An arginine on a helix of the bacterial poly(3-hydroxyalkanoate) polymerase subunit PhaE lay at the centre of the site, met by all three helices of a 65-residue minibinder. All structures and binding effects described here were computed, and none was measured.

Target sequence: MPKGPTTADAQVILQLYDLRREAEMRKARSWWFGSFWPQGVDDFMKVMNAVGTPENAWLRQVAGYWDMAAALAVQGAVNQELFLVPSFSGEMFTVFAKVRPFLKELREKIGNPELLANIETLINGSKKERERLKQFEVRLAARRKLMMEAAAAKAS

Starting binder, the first incumbent: SRVLDEDEMYDMYVRLARWFRKKFREKNPGASEEEFDRAFNDLLNKVVFYSDDELYRMYQFLKAQ

That arginine, R139, had the target's F136 and L140 nearby, with R143, K145, L146 and E149 farther along.

## Candidate 1

The binder received N41->M, N45->D and Y50->F. Both asparagines had hydrogen-bonded to target R143, and the loop residue Y50 to R139 through its backbone. The candidate ranked far lower than the start. It could not be placed reliably on the target, leaving no contacts to explain the drop.

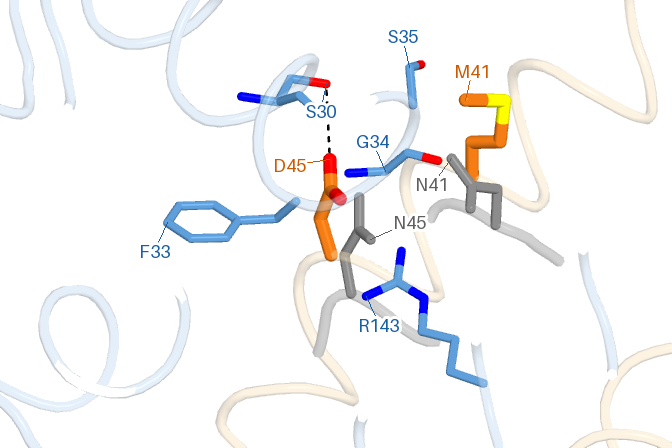
N45->D and N41->M near target F33, G34 and R143, with old side chains gray, new ones orange and target residues blue. Dashes in these pictures mark polar contacts in a single prediction; the description keeps to bonds found in a majority of the models.

## Candidate 2

N45->D and Y50->F recurred, joined by V14->R and V48->F. V14 had grazed target L146, while V48, in helix 2, lay against F136, R139 and L140. The calculation favored this set, which became the incumbent. F48 additionally reached target F33 and T94, and D45 formed a salt bridge with R143. Fuller packing and charge pairing plausibly helped, though neither was isolated.

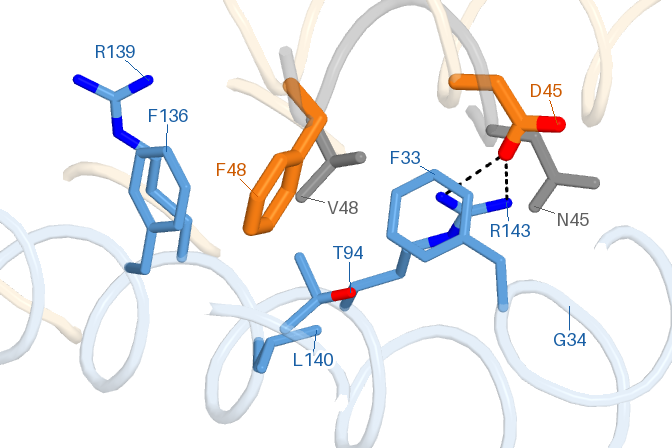
V48->F and N45->D among target F33, T94, F136 and R143.

## Candidate 3

The substitutions were L4->F, E6->K, R14->K and L55->I. E6 had rested on target A141 and L55 on R139; the other two made only glancing contacts. This candidate underperformed in silico and was dropped. I55 kept little contact with R139, and K6 may have been repelled by the target's positively charged helix.

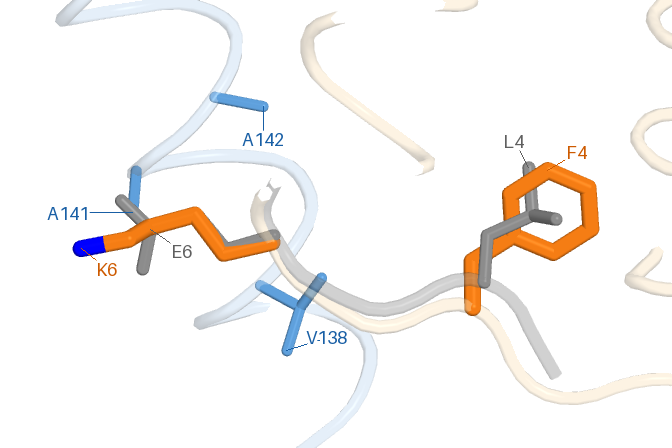
E6->K and L4->F beside target V138, A141 and A142.

## Candidate 4

Next came Y10->L, S51->P and D52->N. Y10, in helix 1, had covered target A142, K145 and L146 and hydrogen-bonded to E149. S51 had brushed target R139, with which D52 formed a salt bridge. The candidate ranked higher and became the incumbent.

L10 retained target K145 and L146, while new salt bridges joined binder E6 to K145 and binder R14 to E149. N52 hydrogen-bonded to target Q135 and R139. The smaller leucine may have made room for its charged neighbours to pair.

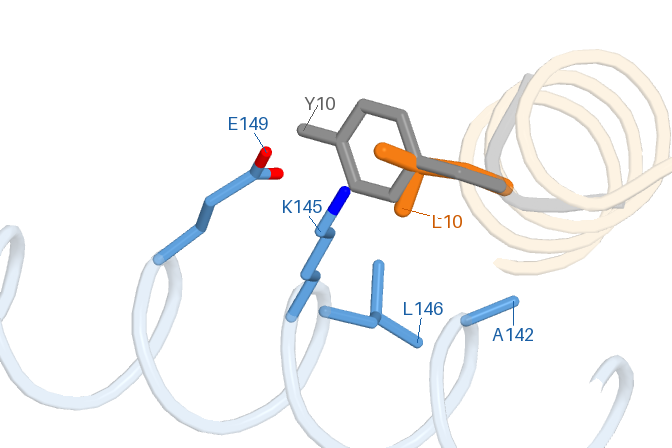
Y10->L against target K145, L146 and E149.

## Candidate 5

This candidate combined E6->V, Y13->W, F49->L and F50->Y. On the target, E6 had paired with K145, Y13 had touched A142, R143 and L146, F49 had covered the patch around T94 and F136, and the F50 backbone had bonded to R139. The set was strongly disfavored by the calculation. No dependable complex emerged, so the cause remained open.

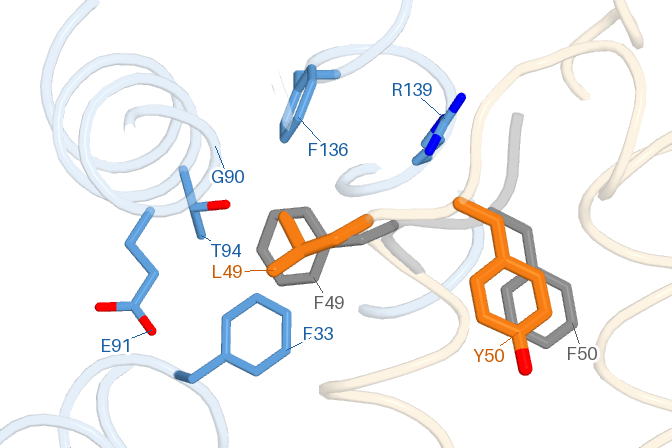
F49->L and F50->Y near target F33, T94, F136 and R139.

## Candidate 6

L10->Y, D37->N and F48->I altered the leucine on target K145 and L146, the aspartate paired with K154, and the ring spanning F33, T94 and F136. Together they were expected to reduce affinity sharply. I48 lost those three contacts, and N37 left K154. Y10 regained target E149, but the salt bridges of binder E6 and R14 vanished. Lost packing and lost charge pairs probably both mattered.

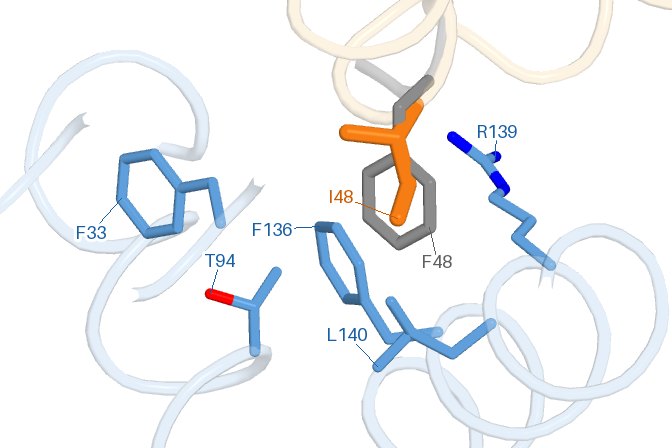
F48->I among target F33, T94, F136 and L140.

## Candidate 7

The binder took L4->N, E33->D, L44->M and F48->V. Its L4 and E33 had been peripheral, L44 had leaned on target R143, and F48 had occupied the patch around F136. The result ranked lower. M44 still met R143, but V48 no longer reached target F33, T94 or L140, suggesting that valine was too small.

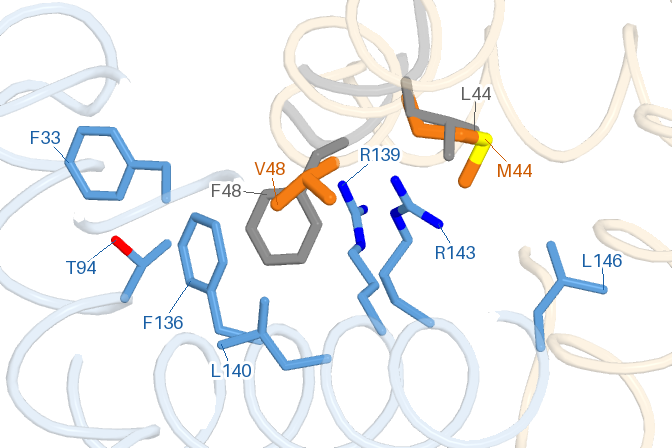
F48->V and L44->M with target F33, F136, L140 and R143.

## Candidate 8

M9->Y, N41->W and F49->L were made together. M9 had lain on target R139, N41 had skimmed R143, and F49 had contacted F33, G90, E91, T94 and F136. The candidate underperformed badly in silico. Y9 and W41 both gained contacts, whereas L49 kept only target F33 and F136. Losing the ring may have outweighed those gains, or the bulky newcomers may have fitted poorly.

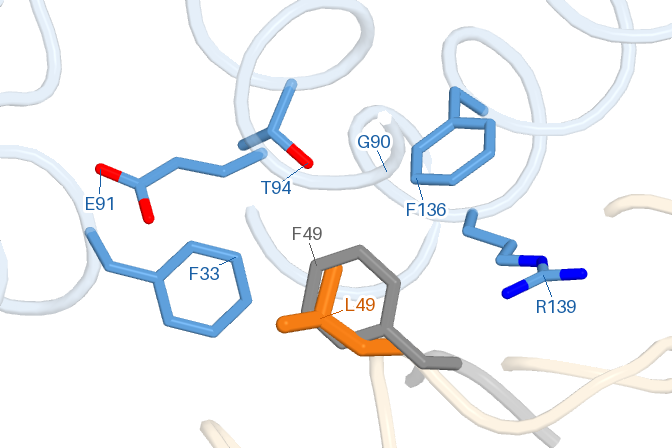
F49->L beside target F33, G90, E91, T94 and F136.

## Candidate 9

N41->M returned, with L43->V and Y59->W. N41 had only skimmed target R143, and the other two had no lasting target contact. The combination was expected to enhance affinity and became the incumbent. M41 settled against target M147, and binder L44 gained target L146, while V43 and W59 stayed off the interface. The added nonpolar packing seemed the likeliest cause, though effects on the binder's fold could not be excluded.

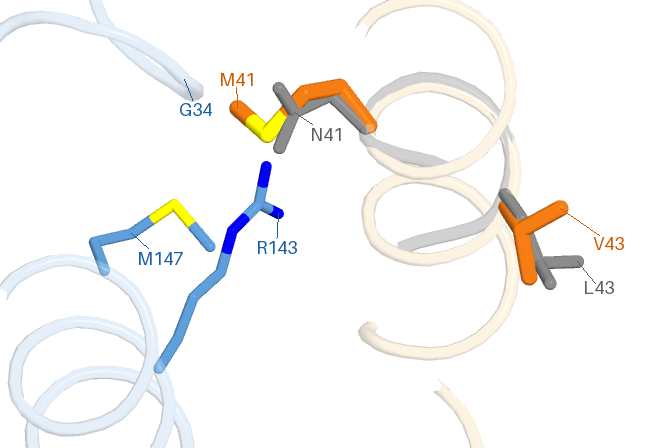
N41->M and L43->V, shown with target G34, R143 and M147.

## Candidate 10

L10->Y, D45->N and N52->D restored starting residues. L10 had touched target K145 and L146, D45 had paired with R143, and N52 had bonded to Q135 and R139. The candidate ranked far lower. Y10 covered more of the target and D52 regained its salt bridge, but binder E6 lost its bridge to K145, and N45 offered R143 only a hydrogen bond. As in candidate 6, tyrosine appeared to interfere with the E6 pairing.

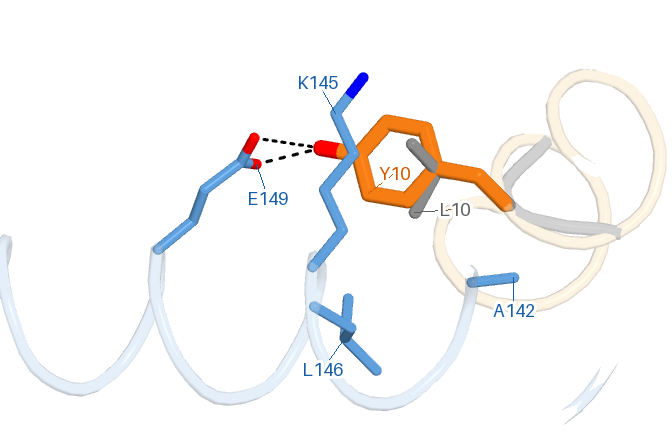
L10->Y against target A142, K145, L146 and E149.

## Candidate 11

M9->I, R14->A, M41->N and D45->N changed residues that had met target R139, E149, M147 and R143, respectively. The calculation disfavored them heavily. Both asparagines hydrogen-bonded to R143, which apparently did not compensate for the lost salt bridges to E149 and R143 and the lost packing on M147.

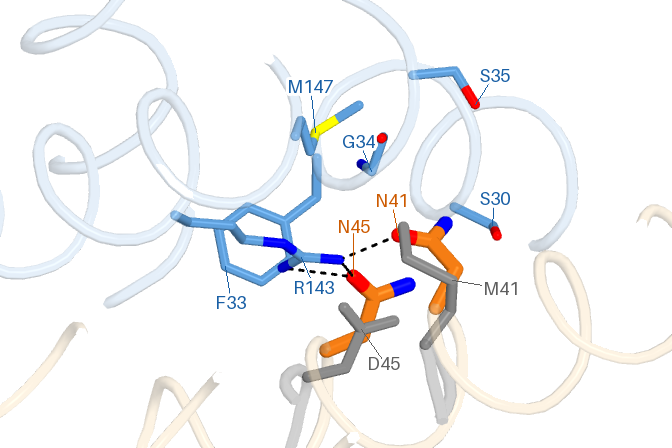
D45->N and M41->N near target F33, G34, R143 and M147.

## Candidate 12

Here M41->N and D45->N, at the contacts with target M147 and R143, accompanied M12->L and F50->M. M12 had lain off the interface, and F50 had bonded to target R139 through its backbone. This candidate ranked lower. The backbone bond survived, so losing the M147 contact and the R143 salt bridge was the likelier cost. The milder drop than in candidate 11 might reflect the retained binder R14, although other substitutions differed too.

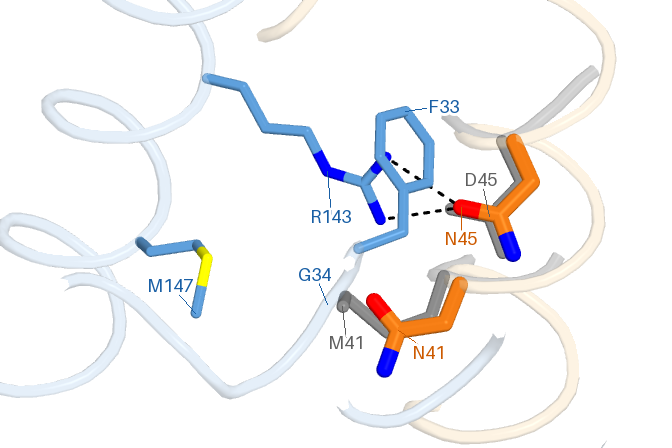
M41->N and D45->N beside target F33, R143 and M147.

## Candidate 13

M41->D, F48->M and F50->M replaced the binder's contact with target M147, its ring near F136, and its loop residue at R139. Predicted affinity was reduced. D41 merely grazed target G34 and R143, and M48 held F136, R139 and L140 but missed F33 and T94. A flexible chain seemed unable to cover the same surface as the ring.

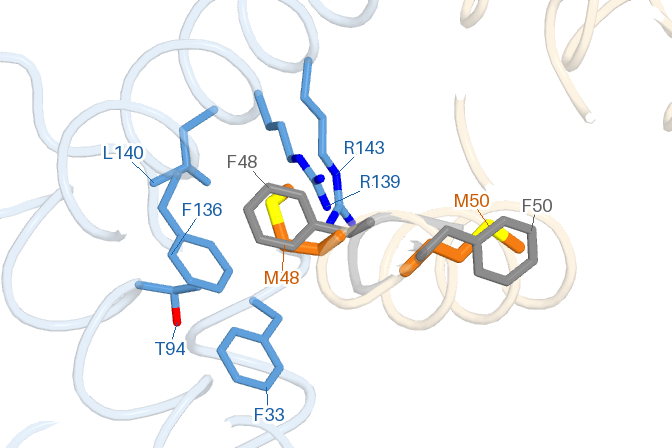
F48->M and F50->M among target F33, T94, F136 and R139.

## Candidate 14

E6->M, R14->N and D45->Q put neutral side chains where the binder had formed salt bridges with target K145, E149 and R143. The candidate underperformed by a wide margin in silico. Its position on the target was uncertain, consistent with those charge pairs mattering collectively.

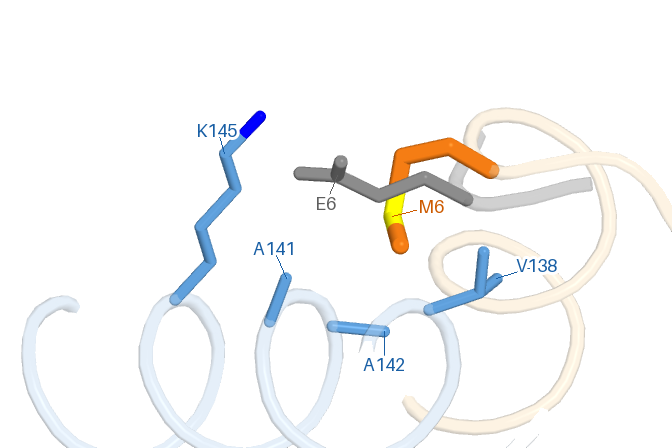
E6->M, overlaid on the incumbent's pose, near target A141, A142 and K145.

## Candidate 15

M9->Q, F49->Y, F50->Q and L55->T added polar groups. F49 had sat against target F33, G90, T94 and F136, and the others had contacted R139. The calculation disfavored the set. Y49 hydrogen-bonded to target T94 and T55 to R139, but Y49 lost F33 and binder F48 lost T94. The new bonds may not have repaid the cost of removing polar groups from water.

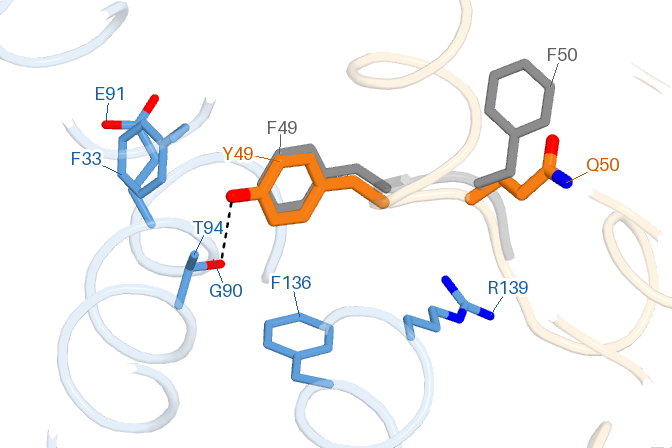
F49->Y and F50->Q with target F33, T94, F136 and R139.

## Candidate 16

The substitutions were M9->D, Y13->T, F49->V and L55->Y. M9 and L55 had lain against target R139, Y13 against A142, R143 and L146, and F49 against the F136 patch. The candidate ranked far lower. No trustworthy arrangement was predicted, so lost packing was only a possible explanation.

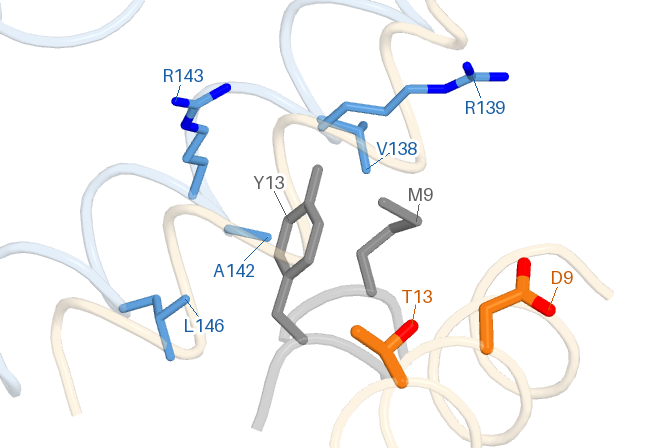
M9->D and Y13->T, overlaid on the incumbent's pose, near target R139, A142, R143 and L146.

## What the predictions favored

Candidate 9 was the best design overall and ranked far higher than the start. It carried Y10->L, V14->R, N41->M, L43->V, N45->D, V48->F, Y50->F, S51->P, D52->N and Y59->W.

Final binder: SRVLDEDEMLDMYRRLARWFRKKFREKNPGASEEEFDRAFMDVLDKVFFFPNDELYRMWQFLKAQ

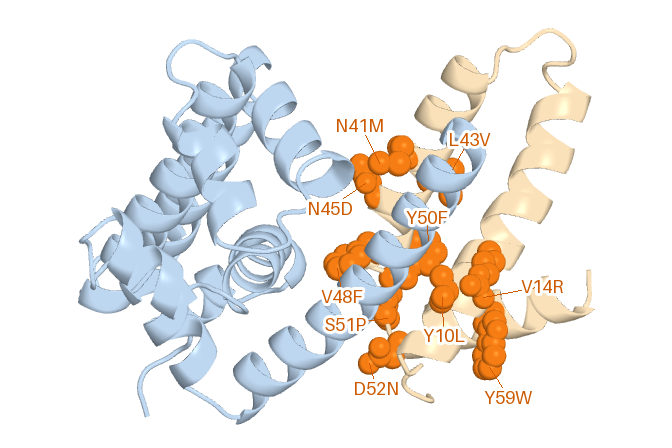
The final complex, with the target pale blue, the binder pale orange and side chains that differ from the start as orange spheres.

Because substitutions always came in groups, preferences at single positions were inferred. The predictions favored phenylalanines at binder positions 48 and 49, covering target F33, T94 and F136. They also favored complementary charges: binder E6, D37 and D45 opposite target K145, K154 and R143, and binder R14 opposite E149. Binder L10, Y13, F40 and L44 supplied packing around target L146, and M41 reached M147. Target R139 was held by the binder's nonpolar M9 and L55, a hydrogen bond from N52, and backbone bonds from positions 48 and 50.

The changes to avoid, by these predictions, were nonaromatic residues at binder position 48 or 49, a hydroxyl at 49, tyrosine at 10, and removal of the charges at 6, 14, 37 and 45. Extra contacts did not rescue candidates that gave up this packing or these charge pairs.